The target is a response regulator receiver domain-containing protein from Reichenbachiella. The site of interest spans the face of a helix and a neighbouring loop, mixing charged and nonpolar side chains.

Target sequence: MLRKALIVDDEDDIGLMVSRILTKEGLQAEHVNRIAAAKDKVQDGEYQAYLLDLNLPDGTGFDLIPLIRAQSPNARVIVISAHDGVYEMERVAQEKVHTFIKKPFTKSQIIEAIQGLEVQ

Starting minibinder, 94 residues: NPNEEKTKKELIKIAKKLYKKLVKHFEKKAGGGPVTQKLIREALKFAMKESRKAKREVRKKVKSPKLLRFLAELLADVFLSFDDYLQKEQARRQ

Modelled complex:
């Protein structure tokens, strides 16, 4: 049984980069490029990890975290963002984000973020 | 479709040129010295900046979702190949 991850990022090449890294590590990876599409996935599926961009065309990726927690309280939330200001880092701590990765990322950072992820 | 294949060949050339530009820029900055984490971050930041520039230029002329997806595949390959190159250079220069 494969660990499942959802990637939310509005840049398709970034979604592909992350998807390829995760798939090579043995995860089943899905990518959406809008908060609206991500909400549908959160409702319909159970993912062990969520990799969230913060700035999306239809809002902030932070808005997904309460929905994720309601569906899967123990899911791992990873934030990948160009911005690491005070507000972002305070929200990261408040929302119990497992790992924050400032763009640009490396393969190693993505791999490290999903270490110890368990099948549910 | 001959026009689609011609466009794919042009996109491949853009991706190859981008990769060469990334390596050349890195080698100029590194100057044969050790590959630090700061240097890697700067190289990947440049890679993302140049990749976005290439996307903007292509989108002025290409509207096909299929061809734009093909471009995204090429750019993902460029980035991951460049990250691999940087890691290998770091190990090699230690």
């Amino acid at each position: 049984m494969l660990r499942k991850a959802l990637i939310v990022d509005d840049e398709d090449d970034i979604g592909l980069m992350v998807s390829r890294i995760l798939t090579k590590e043995g995860l089943q990876a899905e990518h959406v490029n809008r908060i609206a599409a991500a909400k549908d996935k959160v409702q319909d599926g159970e993912y062990q990890a969520y990799l969230l961009d913060l700035n999306l065309p239809d809002g902030t990726g932070f808005d997904l975290i309460p929905l994720i927690r309601a569906q899967s309280p123990n899911a791992r939330v990873i934030v990948i963002s160009a911005h690491d200001g005070v507000y972002e880092m305070e929200r990261v701590a408040q929302e119990k984000v497992h790992t924050f990765i400032k763009k640009p990322f490396t393969k190693s950072q993505i791999i490290e973020a999903i270490q110890g992820l368990e099948v549910q | 479709n001959p026009n689609e294949e011609k466009t794919k060949k042009e996109l491949i050339k853009i991706a190859k040129k981008l990769y060469k530009k990334l390596v050349k820029h890195f080698e100029k900055k590194a100057g044969g010295g050790p590959v630090t984490q700061k240097l890697i971050r700067e190289a990947l930041k440049f890679a993302m900046k140049e990749s976005r520039k290439a996307k903007r230029e292509v989108r002025k002329k290409v509207k096909s979702p299929k061809l734009l997806r093909f471009l995204a595949e090429l750019l993902a390959d460029v980035f991951l190949s460049f990250d691999d190159y940087l890691q290998k250079e770091q190990a090699r220069r230690q």

On the target, acidic Glu11, Asp12 and Asp13 lead into a helical stretch carrying Leu16, Met17, Arg20 and Ile21, with the segment from Lys103 to Lys107 alongside. The binder meets this surface with its second and third helices. Every structure and outcome here is computed, and none is measured. Each step edits the current lead, the best design so far, beginning with the starting sequence.

## Step 1: A76Y and L80H

The binder bearing A76Y and L80H is predicted to underperform the current lead by a wide margin. Before the edits, both helix 3 residues touch the target's Met17, with Ala76 also against its Leu16 and Leu80 against its Arg20, Ile21 and Lys107. Afterwards the binder cannot be placed reliably. Tyrosine may crowd a tight space and histidine may be too polar, but their effects cannot be separated. Neither is kept.

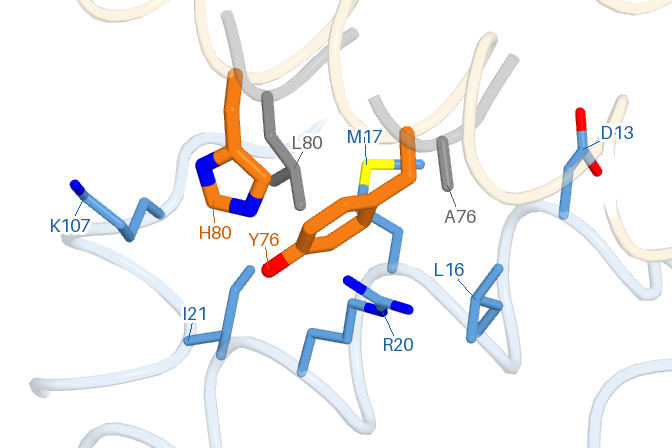
A76Y and L80H, with old side chains in gray, new ones in orange and target residues, including Leu16, Met17, Arg20 and Ile21, in blue. Here and below, any dashes link polar atoms that lie close in one sampled model; the discussion ignores those that don't recur across predictions.

## Step 2: A76G

The modelled interface after A76G is plausibly far less stable, so alanine stays. Glycine gives up packing against the target's Leu16 and only grazes its Met17 and Arg20, while the binder's Lys55, Ala72 and Glu73 also lose contacts. Alanine's methyl group probably fills a small space here, and glycine's flexibility may also weaken helix 3.

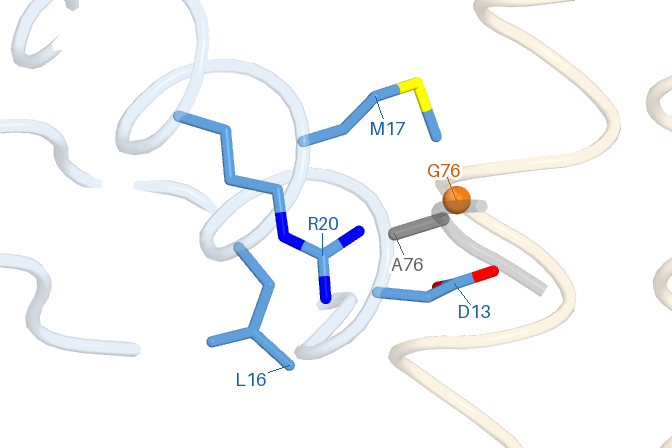
A76G beside the target's Asp13, Leu16, Met17 and Arg20.

## Step 3: E73W

For E73W, predicted binding moves in no clear direction. On helix 3, Glu73 lies against the target's Leu16 and forms a salt bridge, a pairing of opposite charges, with its Arg20. Tryptophan instead rests against that arginine, which may repay the lost contacts. The current lead is unchanged.

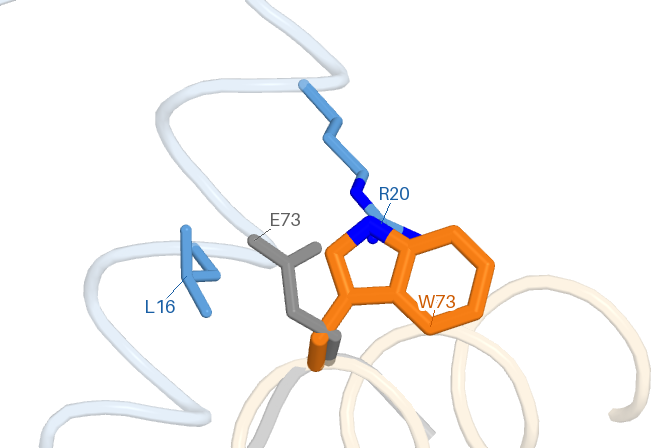
E73W with the target's Leu16 and Arg20.

## Step 4: K55H

As a result of K55H, much predicted affinity is lost. Lys55 reaches from helix 2 to form salt bridges with the target's Glu11 and Asp13. Histidine holds no lasting contact, and the binder's Ala72 and Leu80 lose packing too. Shorter and mostly neutral, histidine seems a poor partner for this acidic patch, and lysine stays.

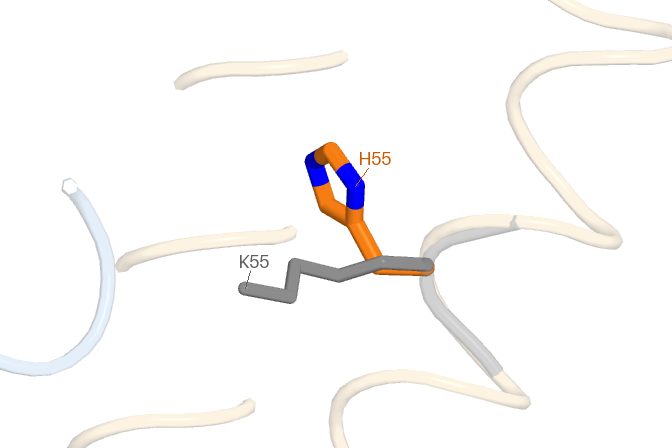
K55H, with the old binder laid onto the new pose and no target residue near enough to draw.

## Step 5: R41A and D77E

If we introduce R41A and D77E, we can expect steady binding. Position 41 on helix 2 only brushes the target's Pro104 as either arginine or alanine. On helix 3, glutamate preserves Asp77's salt bridge to the target's Arg20, suggesting that either acid serves. The binder's Leu80 loses contact with the target's Lys107, and the pair is not carried forward.

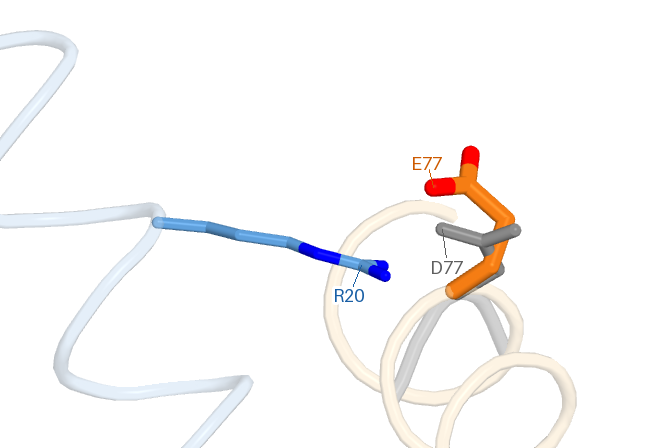
D77E next to the target's Arg20.

## Step 6: L75E and D84Y

With L75E and D84Y, the binder falls far below the current lead in the predictions, and no dependable bound arrangement emerges. On helix 3, Leu75 originally skims the target's Asp13 and Met17, while Asp84 pairs with its Lys107. Glutamate could repel the nearby aspartate, and tyrosine cannot form the salt bridge. Either might be responsible, and both are dropped.

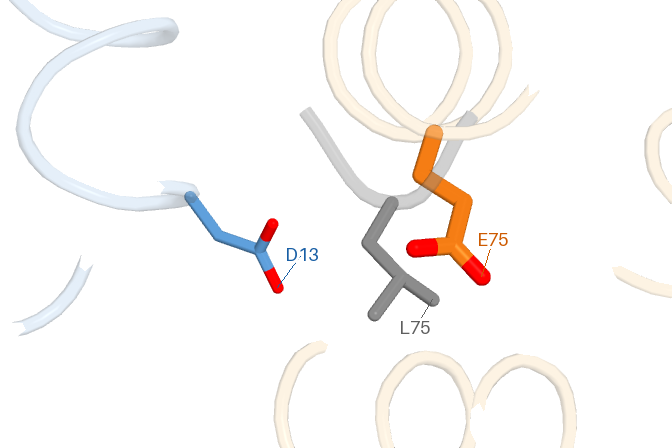
L75E near the target's Asp13.

## Step 7: A43M

After A43M, the predicted interface is plausibly more stable, and this variant becomes the current lead. Neither alanine nor methionine at this helix 2 position touches the target consistently. Elsewhere, the binder's Met48 moves from the target's Pro104 and Phe105 to its Met17. The binder's Arg52 gains a salt bridge to target Asp13, while its Lys55 loses the one to target Glu11. The effect may be indirect, through how the helices settle, but the contacts do not establish a cause.

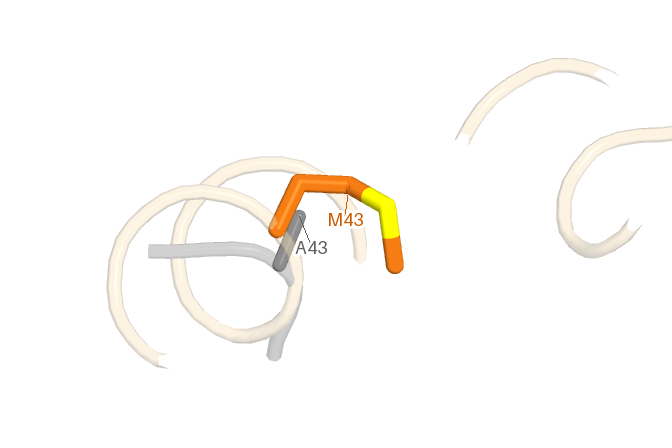
A43M, with no target residue close enough to be shown.

## Step 8: K45A

For K45A, the direction of predicted binding is downward, and the edit is set aside. Lysine and alanine at this helix 2 position both lie against the target's Pro104, and the binder's Lys55 even gains a salt bridge to target Asp13. These contacts do not explain the decline.

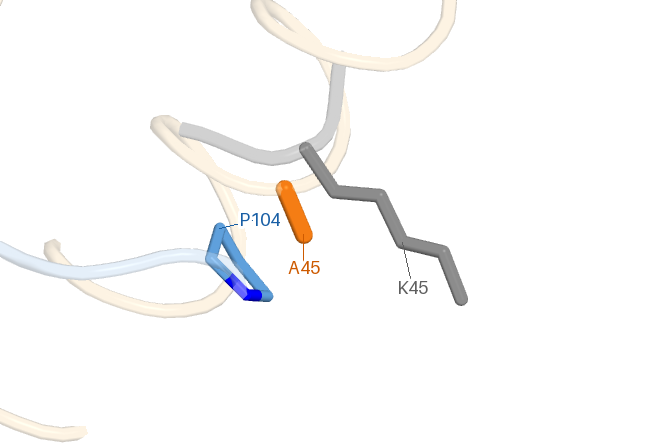
K45A beside the target's Pro104.

## Step 9: R69Y

With R69Y, predicted affinity is neither gained nor lost, so the current lead stands. Arg69 on helix 3 has no persistent target contact in that design, whereas tyrosine lies against the target's Asp12 and Leu16. Other contacts reshuffle, and losses such as the salt bridge from binder Glu73 to target Arg20 may offset the new packing.

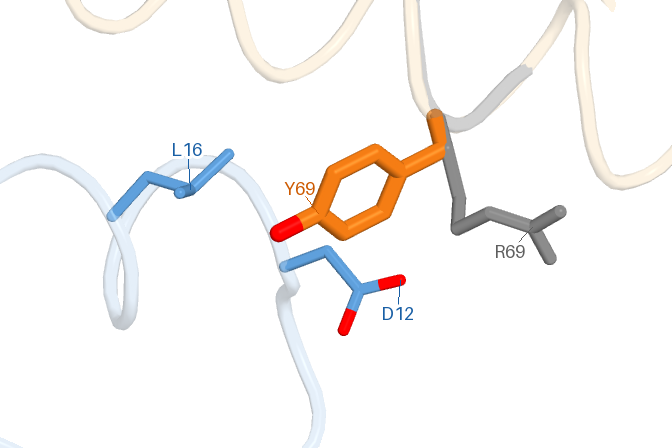
R69Y with the target's Asp12 and Leu16, the old binder laid onto the new pose.

## Step 10: R41N and L44V

If we make R41N and L44V on helix 2, the prediction is much looser binding. Leu44 spans the target's Pro104 and Thr106, but the shorter valine reaches only the proline. Binder position 41 trades a faint contact with that proline for one with the threonine, and the binder's Asp83 loses its hydrogen bond to the backbone of target Lys107. Leucine's reach may matter, and both new residues favor helices less. Neither edit is isolated, and neither is kept.

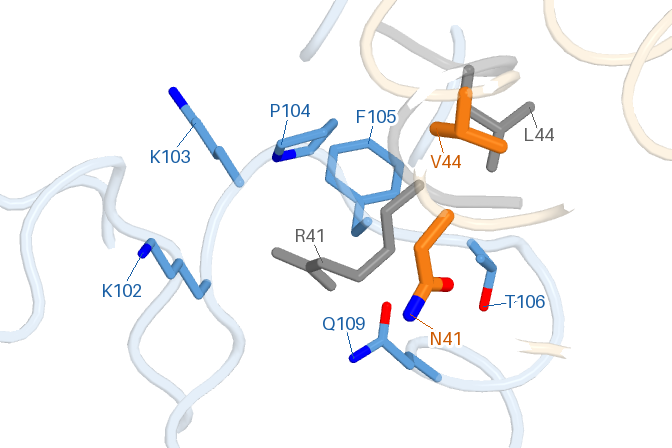
L44V and R41N facing target residues including Pro104, Phe105 and Thr106.

## Step 11: R41M, K45A and D77E

The binder bearing R41M, K45A and D77E is predicted to outperform the current lead, and all three edits carry forward. Met41 settles against the target's Pro104, which arginine only brushed. Ala45 maintains contact with that proline, and Glu77 retains the salt bridge to target Arg20. The binder's Met48 also returns to the target's Pro104 and Phe105.

A flexible, nonpolar methionine plausibly suits the proline ring, though no variant tests R41M alone. Notice that K45A, unfavorable by itself, can belong to a favorable combination.

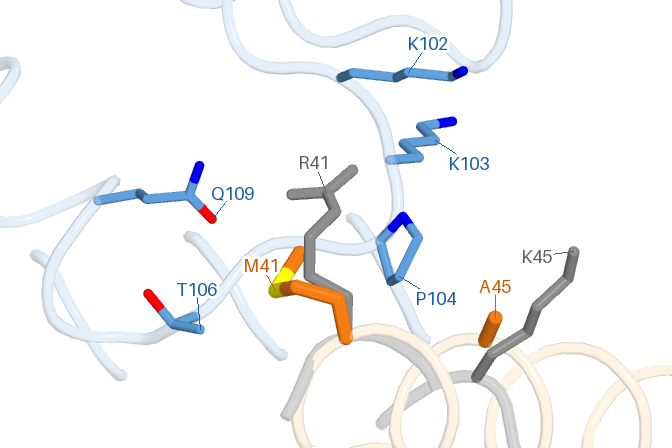
R41M and K45A around the target's Lys103, Pro104 and Thr106.

## Step 12: M41N and L80D

The computed interface after M41N and L80D is plausibly much less stable, and both edits are discarded. Asparagine at binder position 41 shifts from the target's Pro104 to its Thr106. Asp80 forms a salt bridge with target Lys24 but abandons leucine's packing across the target's Met17, Arg20, Ile21 and Lys107. The new charge pair apparently cannot make up for nonpolar contact lost on both helices.

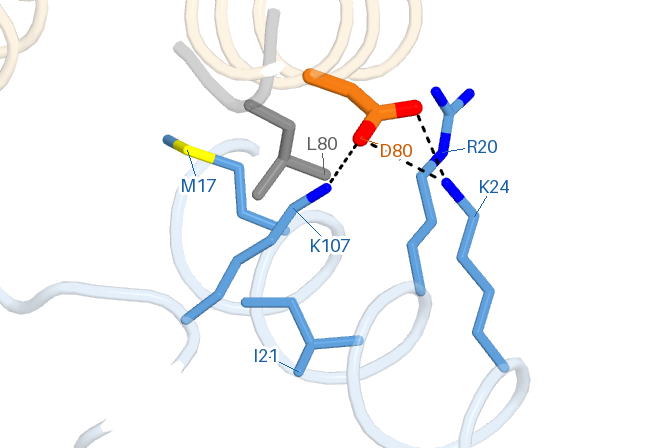
L80D among the target's Met17, Arg20, Ile21, Lys24 and Lys107.

## Step 13: R69E and L80Y

For R69E with L80Y, predicted binding heads sharply downward, leaving the current lead in place. Glu69 loses arginine's contact with the target's Leu16. Tyr80 touches the target's Ile21, Lys24 and Lys107 but no longer its Met17 or Arg20, and much of helix 2 lets go of target Pro104. The larger ring may displace the binder, or the acidic patch may repel glutamate.

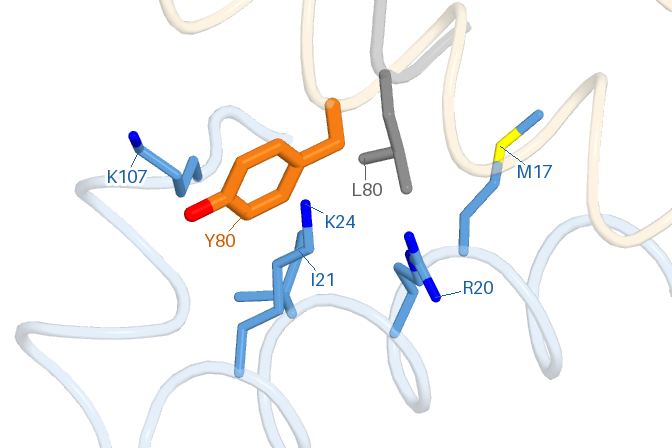
L80Y with the target's Met17, Arg20, Ile21, Lys24 and Lys107.

## Step 14: A72R and L75Y

A72R and L75Y together cost a great deal of predicted affinity, and neither is retained. In the current lead, Ala72 on helix 3 fits against the target's Asp12 and Asp13, and Leu75 also meets the latter. Arginine keeps only the Asp13 contact and forms no salt bridge despite its charge, while tyrosine merely grazes target Met17. The added bulk probably disturbs a close fit.

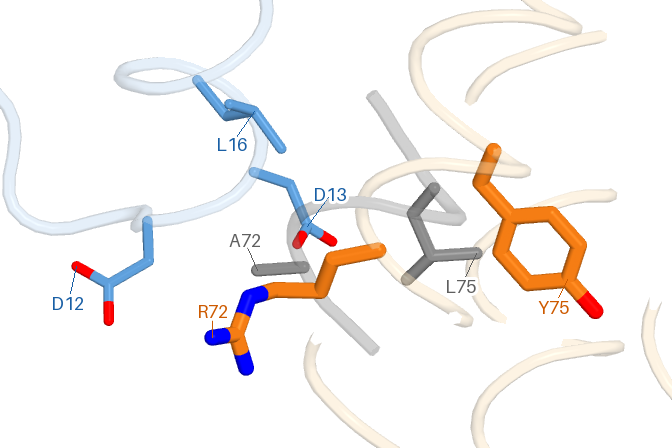
A72R and L75Y near the target's Asp12, Asp13 and Leu16.

## Step 15: R69Y and F79G

If we introduce R69Y and F79G, we can expect tighter binding, and this variant becomes the current lead. Tyr69 covers the target's Asp12 as well as the Leu16 that arginine touched. Further along helix 3, Gly79 gives up phenylalanine's packing against the target's Met17 and Phe105, keeping only a glancing contact with the methionine. The binder's Met48 gains target Lys103, and its Ala76 gains target Asp13.

Removing the ring may let the binder seat differently. However, R69Y was neutral in an earlier background and F79G is not tested alone, so the credit belongs to the pair.

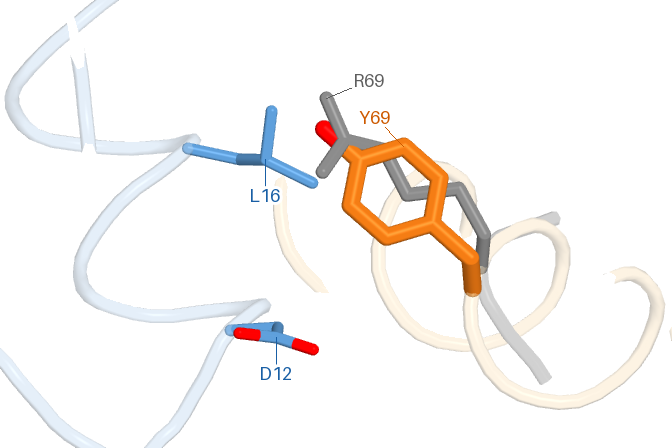
R69Y beside the target's Asp12 and Leu16.

## Step 16: A76D and D83Q

The binder carrying A76D and D83Q is predicted to do far worse than the current lead, with no trustworthy placement on the target. Ala76 had nestled among the target's Asp13, Leu16 and Met17, where aspartate would likely bury a charge beside another acid. Glutamine may also disturb the hydrogen bond from Asp83 on helix 3 to the backbone of target Lys107. Both edits are dropped.

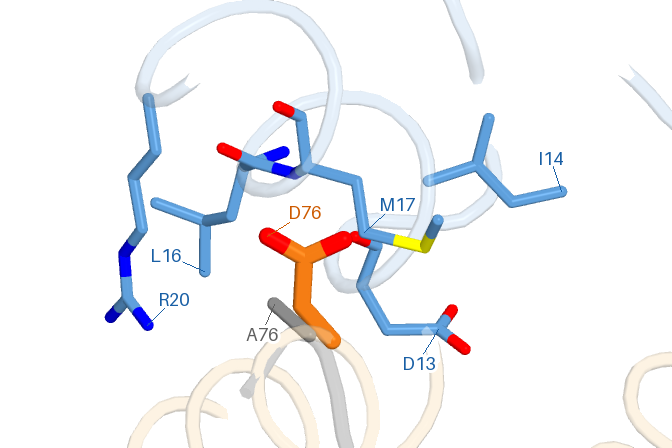
A76D, with the variant laid onto the earlier design's pose, near the target's Asp13, Leu16 and Met17.

## Step 17: Q37E and L80V

After Q37E and L80V, the modelled interface is plausibly as stable as before, and the current lead stays. Position 37 on helix 2 loses a marginal contact with target Thr106. Val80 still touches the target's Arg20 but not its Met17 or Ile21. A smaller nonpolar residue thus seems tolerable, which suggests that lost packing alone does not explain the other results at binder position 80.

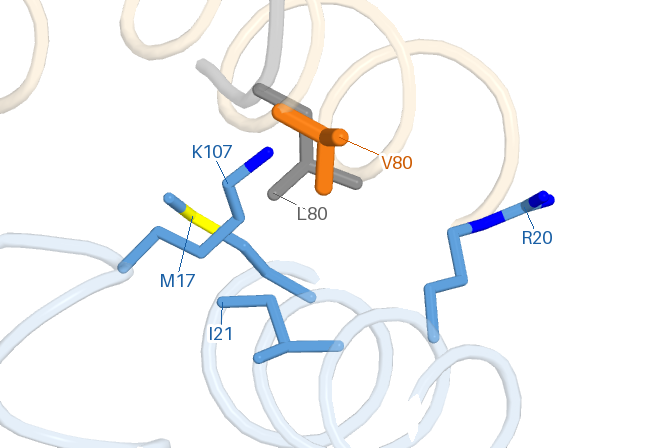
L80V with the target's Met17, Arg20, Ile21 and Lys107.

## What the predictions favor

The best design overall comes from step 15 and carries R41M, A43M, K45A, R69Y, D77E and F79G. It ranks far above the start, and its interface is predicted with confidence.

Final sequence: NPNEEKTKKELIKIAKKLYKKLVKHFEKKAGGGPVTQKLIMEMLAFAMKESRKAKREVRKKVKSPKLLYFLAELLAEVGLSFDDYLQKEQARRQ

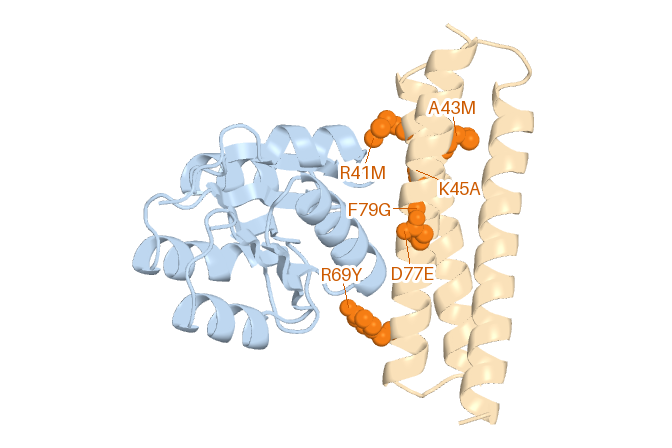
The whole final complex, with the target in pale blue, the binder in pale orange and side chains that differ from the start as orange spheres.

On binder helix 2, the predictions favor nonpolar side chains around the target's Pro104, supplied by Met41, Leu44, Ala45 and Met48, although alanine at 45 is unfavorable as a lone edit. Met43 helps without steady target contact. Long, positive side chains, Arg52 and particularly Lys55, suit the target's acidic Glu11 and Asp13.

On helix 3, they favor alanine at 76 and probably at 72, where the binder lies close against the target's helix, and an aliphatic residue, leucine or valine, at 80. Acidic side chains at 77, 83 and 84 engage the target's Arg20 and Lys107. Binder position 73 tolerates tryptophan, and tyrosine at 69 is favored together with glycine at 79.

The clearest things to avoid are glycine at binder position 76 and histidine at 55, each tested alone. Paired edits also argue, less directly, against bulky or charged replacements at 72, 75 and 76, histidine, aspartate or tyrosine at 80, asparagine at 41, a shorter side chain at 44, and removing the acids at 83 and 84.